Client: My target is a type II toxin-antitoxin system PemK/MazF family toxin: MKGKIVLVPFPFTDLTAAKLRPALVIYEGEKDVVLAFLSSKVPSELSDADVLVTKNHTEAGLKVDSVIKLDKIATVLKDLIVGELGELDEELRSKVNRKLKKMLEM

My starting binder is a nanobody: QLQLVESGGGLVQAGGSLRLSCTASGSAKIEGWFRQGPGKEREFVASINVRSGRVYYVDSVKGRFTISRDNAKNTLYLQMNSLKSEDTAVYYCAALSLDNNGFRLHWGKGTRVTVSS

Co-folded model of the target and the binder:
């Protein structure tokens, strides 16, 4: 599932349609995934933890410009994933990997 | 963006079965079922990725409900077995998308399922 854009409830106990959020799977464990959330609120200046996904990145399955917030991370059970919207293309995967490496380097 | 028409609801005894159908017009990547019980918000039941066939279920229906799709007929199904009174709800066919205003669902009108004891 790594590199997939999925739907999860947020907060994690609420399965209503109004509470489903898109998120990027950045790590897949045995029973869990680590997610970075997306936002449709695109700022005028992107932070070091932001990756822009435009509607032209059609493999992502988003109809609007969105930002992957690599600093908005959560670990959740795989069972909480309720659907897949799409996946990162090669360009986006490279951007995400570069920013994650820089962000997580101690 | 999609036109969704459900059928197959009805009255059934506990332990019984029903099969819901939904005919969709248009191209969604994810189709699914939600339900709304008395006094509750709509909740997720099951979904299918139309291209890959991967399915997702809420825990309370795992092992009892099966979602499937006939791509030739453009029809989504929900096979509901071992029905319980807690399954009483209006069941909605849904197509899931993300648009300019965030997460967006397209709904059918719903089909009522009543499970009697």

Where does it sit?

Consultant: Numbering each chain sequentially, without an antibody scheme, binder Ile30, Ser47 and Tyr56 lie along the target stretch from Ile81 to Leu85. Binder Phe103 rests on target Leu7 and Leu20, and binder Leu98 meets the target loop around Lys63. Other binder residues cover target Leu15 to Ala17. These structures and all the outcomes are computed rather than measured, so they may be mistaken.

Client: Does R54F with Y56F help or hurt?

Consultant: Binder Arg54 touches target Met1, and binder Tyr56 lies against target Ile81, Val82 and Gly83. The pair is predicted to hurt, so the starting design remains our baseline, the best so far. The variant has no reliable placement. Both changes remove polar groups, which may matter, but their effects can't be separated.

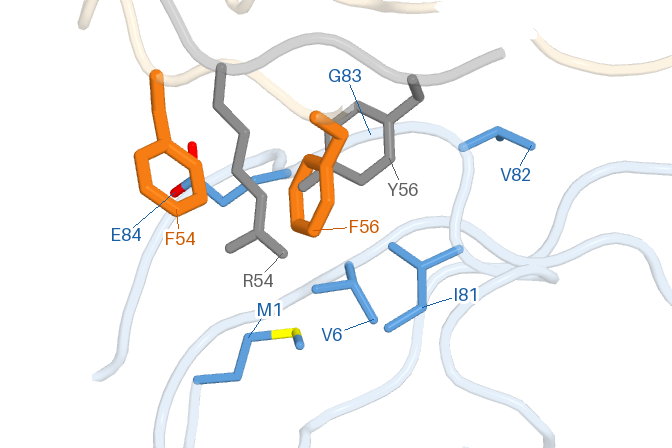
R54F and Y56F, with old side chains gray, new ones orange, and target residues including Met1 and Ile81 blue. Here and below, any dashes link polar atoms that lie close in one sampled model; the text goes by what most predictions agree on, which may be fewer bonds.

Client: Could S47F with Y56F give the binder a tighter hold?

Consultant: Binder Ser47 hydrogen-bonds to the backbone of target Val82, in the stretch that binder Tyr56 covers. No, the predicted hold is looser. No dependable pose emerges. Phenylalanine can't make serine's hydrogen bond, which is one possible cost.

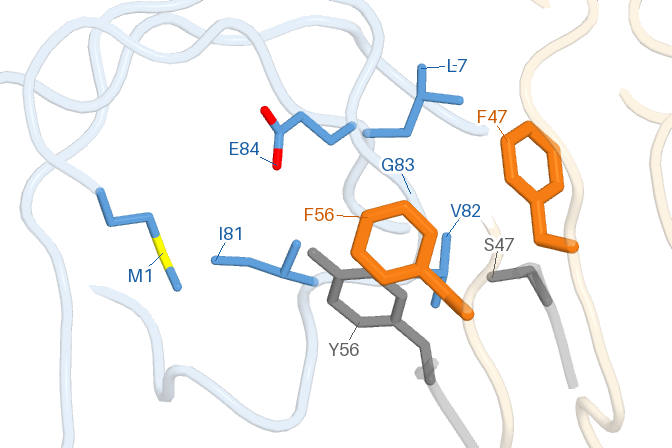
S47F and Y56F near target Met1 and Ile81 to Glu84.

Client: Tag the variant with I30L and F103T: better, worse or tie.

Consultant: Binder Ile30 contacts target Gly83, Glu84 and Leu85, while binder Phe103 covers target Leu7 and Leu20. Worse, by prediction. The new contacts are uncertain, but small, polar threonine would plausibly cover those leucines poorly. I30L may contribute too.

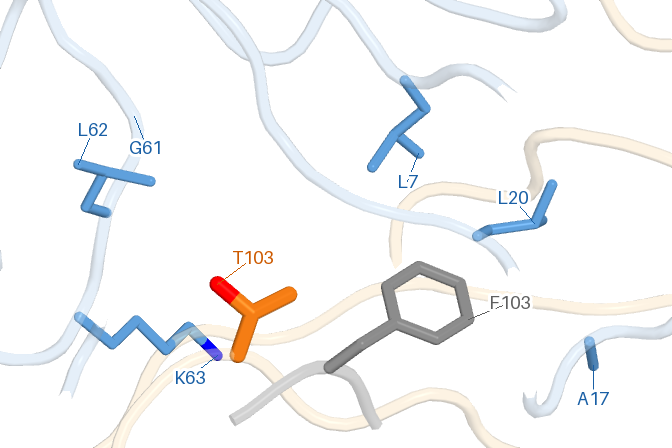
F103T, laid onto the baseline pose, near target Leu7, Leu20 and Lys63.

Client: Tell me if S47Y alone compromises binding.

Consultant: This replaces just the serine bonded to target Val82. Yes, predicted binding is compromised. The pose is unresolved, but tyrosine's hydroxyl sits much farther out than serine's, so it probably can't reach the same backbone partner without moving the binder.

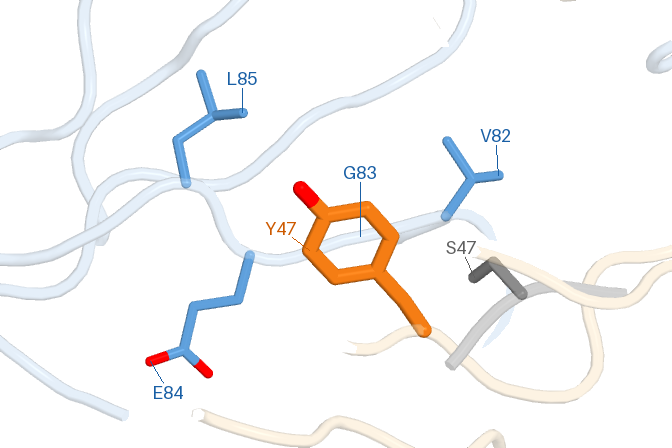
S47Y beside target Val82 to Leu85.

Client: Does S47L with S97D help or hurt?

Consultant: Binder Ser47 has that bond to target Val82, and binder Ser97 only grazes target Lys63. It hurts, in the prediction, and leaves no trustworthy pose. Any attraction between the new aspartate and that lysine seems insufficient, and leucine gives up the side-chain hydrogen bond.

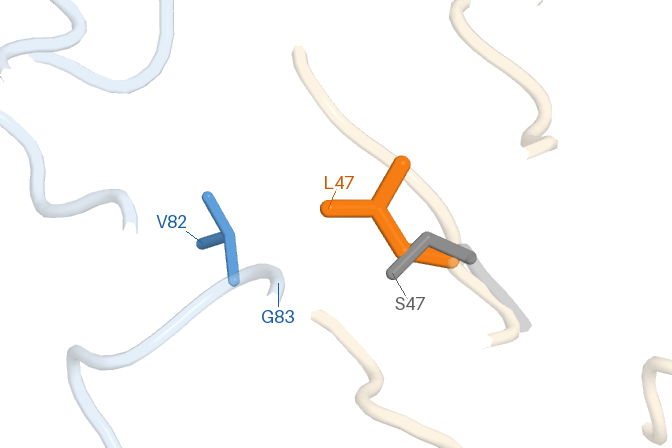
S47L, laid onto the baseline pose, beside target Val82 and Gly83.

Client: Could S47F with L98E tighten the hold?

Consultant: Alongside binder Ser47's bond, binder Leu98 leans on target Leu62 and pairs backbone to backbone with target Lys63. No, the modelled hold stays similar, and the baseline stands.

The binder shifts. Its Phe47 meets target Leu7 and Gly83, and its Glu98 rests against target Lys63. Binder Asn49 gains packing and a hydrogen bond to the backbone of target Leu85, which binder Ile30 leaves. Like charges separate at binder Asp59 and target Asp79, but approach at binder Arg54 and target Lys4. The rearrangement may offset the lost bonds.

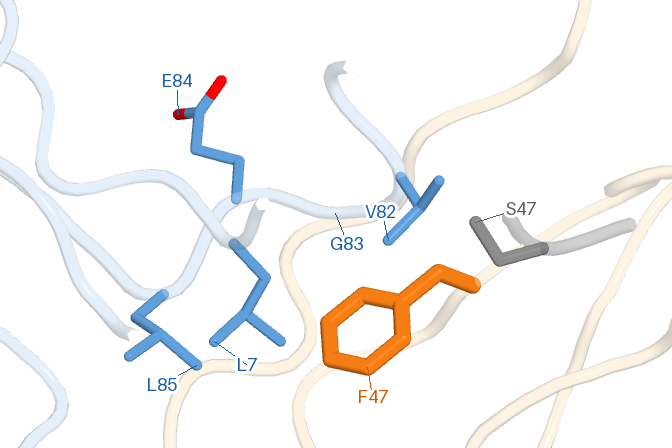
S47F near target Leu7, Gly83 and Leu85.

Client: Is L98Y with F103W better, worse or a tie?

Consultant: Binder Leu98 sits at target Leu62 and Lys63, and binder Phe103 at target Leu7 and Leu20. The prediction is better, so both changes enter the baseline.

Binder Tyr98 lies against target Lys63 and Val64, without the earlier backbone bond. Binder Trp103 keeps the leucine contacts, reaches target Pro22, Lys63 and Leu85, and forms a backbone hydrogen bond with target Leu20. Binder Arg54 also nears the like-charged target Lys4. Broader rings probably cover this largely hydrophobic surface more fully, though neither change can take the credit alone.

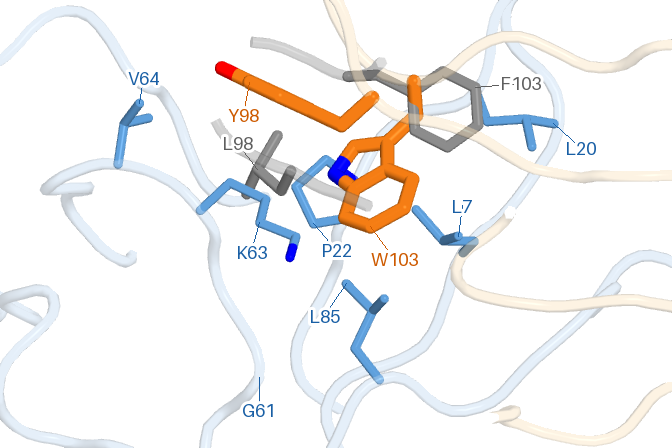
L98Y and F103W among target Leu7, Leu20, Pro22, Lys63, Val64 and Leu85.

Client: Tell me whether I30L with Y98F compromises binding.

Consultant: Binder Ile30 now touches target Gly83, and binder Tyr98 touches target Lys63 and Val64. Yes, predicted binding suffers badly, with no convincing pose. Moving a methyl branch and removing a hydroxyl are modest changes, and the contacts don't explain so large a loss.

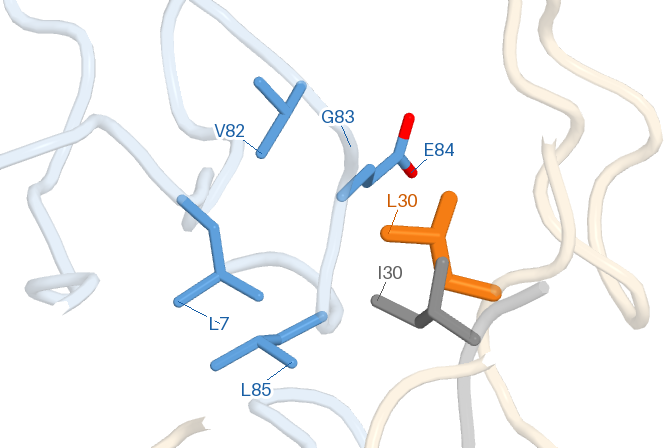
I30L near target Leu7, Gly83 and Leu85.

Client: Do Y56W and Y98W together help or hurt?

Consultant: Binder Tyr56 now contacts target Met1 and Ile81 and hydrogen-bonds to the backbone of target Lys78. Binder Tyr98 covers target Lys63 and Val64. They are expected to hurt. Both tryptophans keep the same packing partners, but the bond to target Lys78 disappears. That loss is a plausible cause, as is extra bulk at either position.

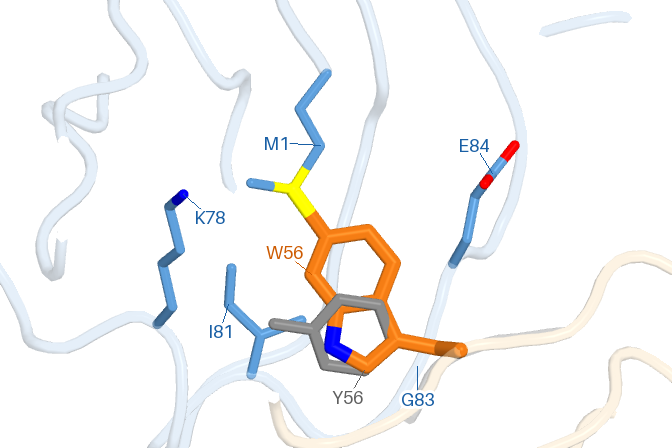
Y56W near target Met1, Lys78 and Ile81.

Client: Could N49K with W103M give a tighter hold?

Consultant: Binder Asn49 hydrogen-bonds to the backbone of target Glu84 and Leu85, and binder Trp103 spans the patch around target Leu20. No, the computed hold is far looser. The variant can't be placed reliably. Lysine may be too long to copy asparagine's bonds, and methionine lacks tryptophan's broad face; either could be responsible.

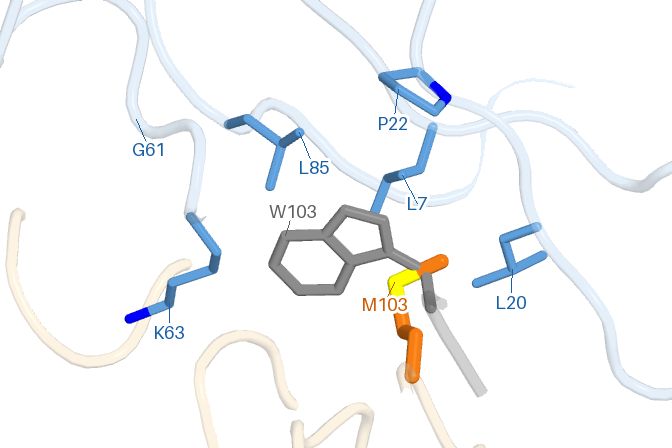
W103M, laid onto the baseline pose, near target Leu7, Leu20 and Pro22.

Client: Tag S47F with Y56F on this baseline: better, worse or tie.

Consultant: Binder Ser47 and Tyr56 bond to the target backbone at Val82 and Lys78, respectively. Far worse, as modelled. There is no firm pose to inspect, but both hydroxyls are gone, which suggests that these polar attachments matter.

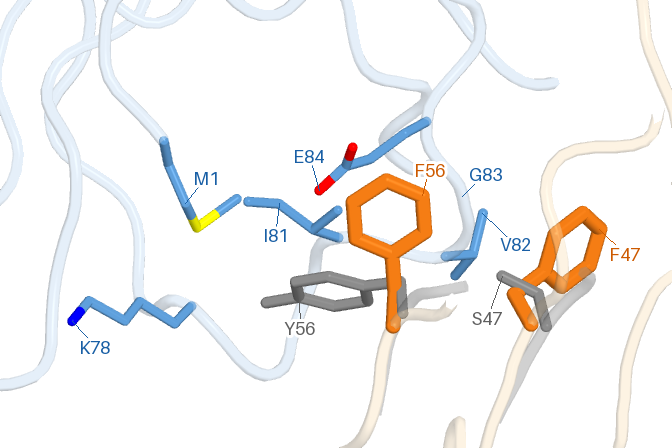
S47F and Y56F, laid onto the baseline pose, near target Lys78, Ile81 and Val82.

Client: Tell me if L105I compromises binding.

Consultant: Binder Leu105 shares a backbone hydrogen bond with target Ala18. The change doesn't compromise predicted binding; it strengthens it, and joins the baseline. Binder Ile105 only brushes target Leu15, Ala18 and Leu20 here, so the contacts leave the gain unexplained.

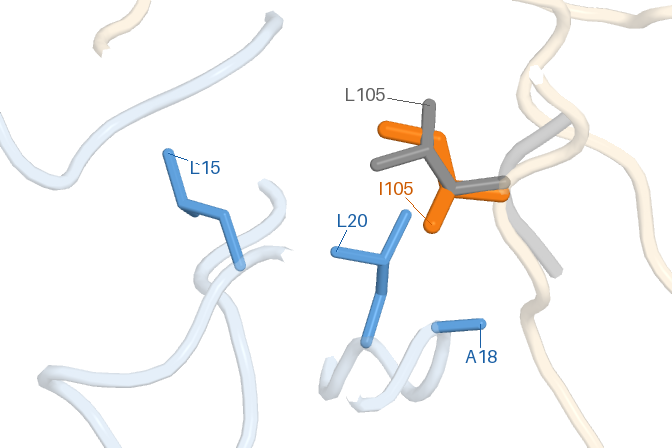
L105I beside target Leu15, Ala18 and Leu20.

Client: Does R54S help or hurt?

Consultant: Binder Arg54 now forms salt bridges with target Glu84 and Glu87, but lies near the positive target Lys4. Neither, by prediction, so arginine stays. Binder Ser54 hydrogen-bonds to target Glu84, and binder Lys29 loses contact with target Leu85. The new bond and reduced repulsion may balance the lost salt bridges.

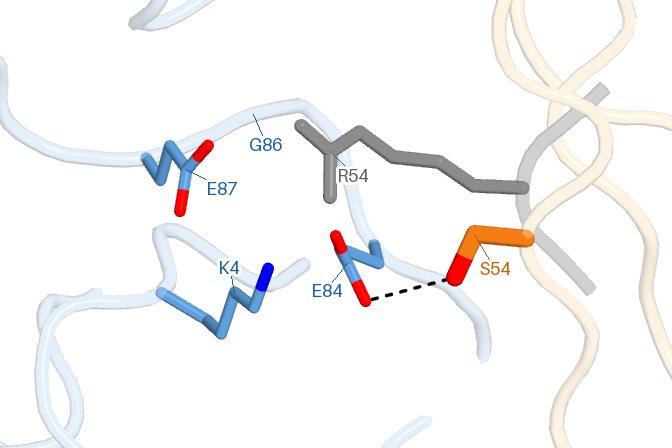
R54S near target Lys4, Glu84 and Glu87.

Client: Could K29D with L96I tighten the binder's hold?

Consultant: Binder Lys29 rests on target Leu85, and binder Leu96 on target Leu7, Leu20 and Val82. Yes, a tighter hold is predicted, and both changes carry forward.

Binder Asp29 forms a salt bridge with target Lys63. Binder Ile96 keeps only target Leu20, and binder Val58 loses contact with target Asp79. Since packing shrinks, the new charge pair is the likelier explanation, though no variant isolates it.

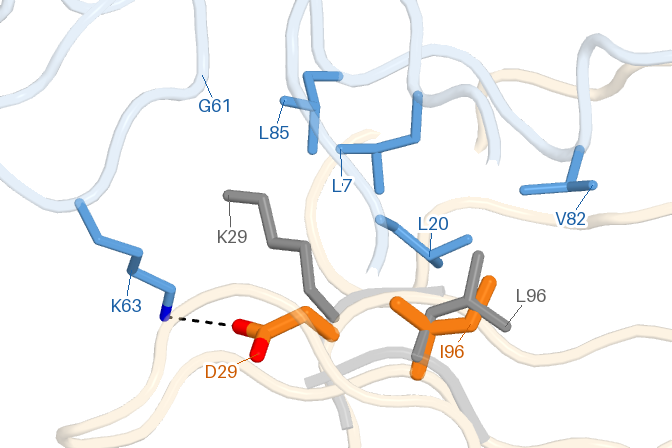
K29D and L96I near target Leu7, Leu20, Lys63 and Leu85.

Client: How would you tag G102E: better, worse or tie?

Consultant: Binder Gly102 has no consistent contact with the target. A predicted tie, so glycine stays. Binder Glu102 lies against target Lys19 and forms a salt bridge with it. The attraction may only repay the cost of shedding water and restraining flexible side chains.

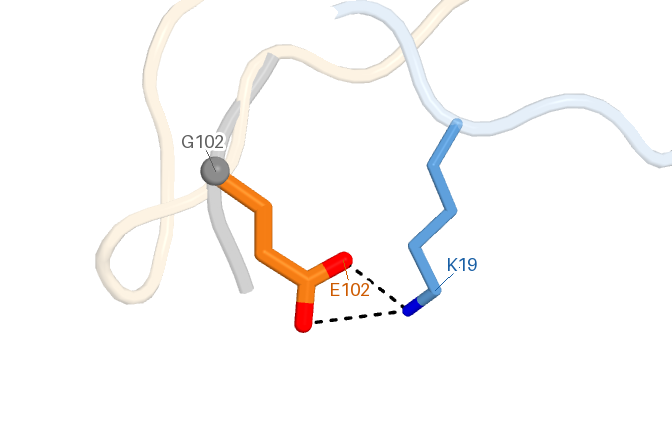
G102E beside target Lys19.

Client: Tell me if S47F with R54S compromises binding.

Consultant: Binder Ser47 bonds to target Val82. Binder Arg54, still near target Lys4, lies along target Glu84, Gly86 and Glu87, pairing with both glutamates. Yes, modelled binding is compromised.

Binder Phe47 spreads over target Ile81 to Glu84, while binder Ser54 hardly reaches that glutamate. Binder Ile30 and Ile96 gain packing, but binder Phe44 leaves target Val82, and binder Tyr56 loses target Ile81 and its bond to target Lys78. Since R54S alone ties on the earlier baseline, the likelier cause is the new ring disturbing its neighbours.

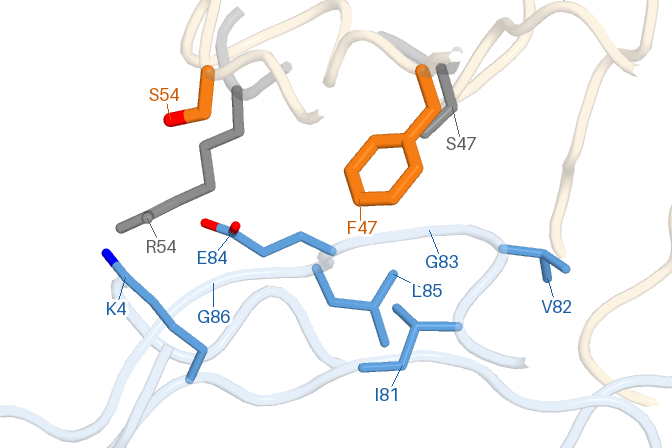
S47F and R54S near target Lys4 and Ile81 to Gly86.

Client: Which design comes out best overall?

Consultant: The one carrying K29D, L96I, L98Y, F103W and L105I, predicted to bind far better than the start, with a confidently modelled interface: QLQLVESGGGLVQAGGSLRLSCTASGSADIEGWFRQGPGKEREFVASINVRSGRVYYVDSVKGRFTISRDNAKNTLYLQMNSLKSEDTAVYYCAAISYDNNGWRIHWGKGTRVTVSS

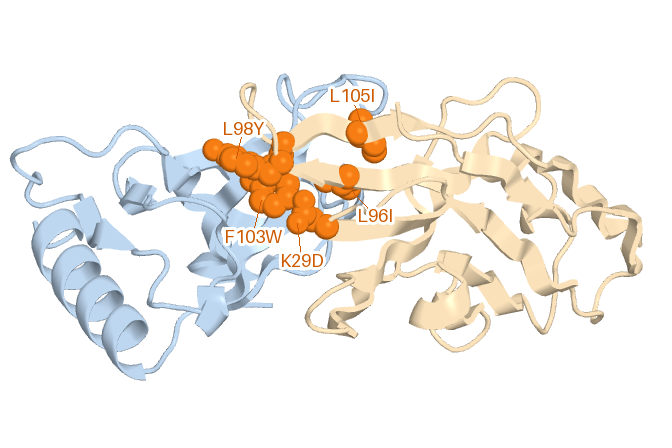
The whole final complex, with the target pale blue, the binder pale orange, and side chains that differ from the start as orange spheres.

Client: What does this target want from a binder?

Consultant: The predictions favor broad aromatic cover, with binder Trp103 on target Leu7, Leu20, Pro22 and Leu85, together with binder Tyr98 on target Lys63 and Val64. They also favor polar groups that reach the target backbone: binder Ser47 to target Val82, binder Asn49 to target Glu84 and Leu85, and binder Tyr56 to target Lys78.

An acidic binder Asp29 facing target Lys63 is favored in combination with binder Ile96. So is binder Ile105, which in the final model packs against target Ala18 and shares a backbone bond with it. Salt bridges from binder positions 54 and 102 appear optional.

The predictions argue against bulk at binder position 47, which at best ties, and against variants that shrink binder residue 103 or replace binder Ile30, Asn49, Tyr56 or Tyr98. Apart from position 47, those warnings rest entirely on paired changes.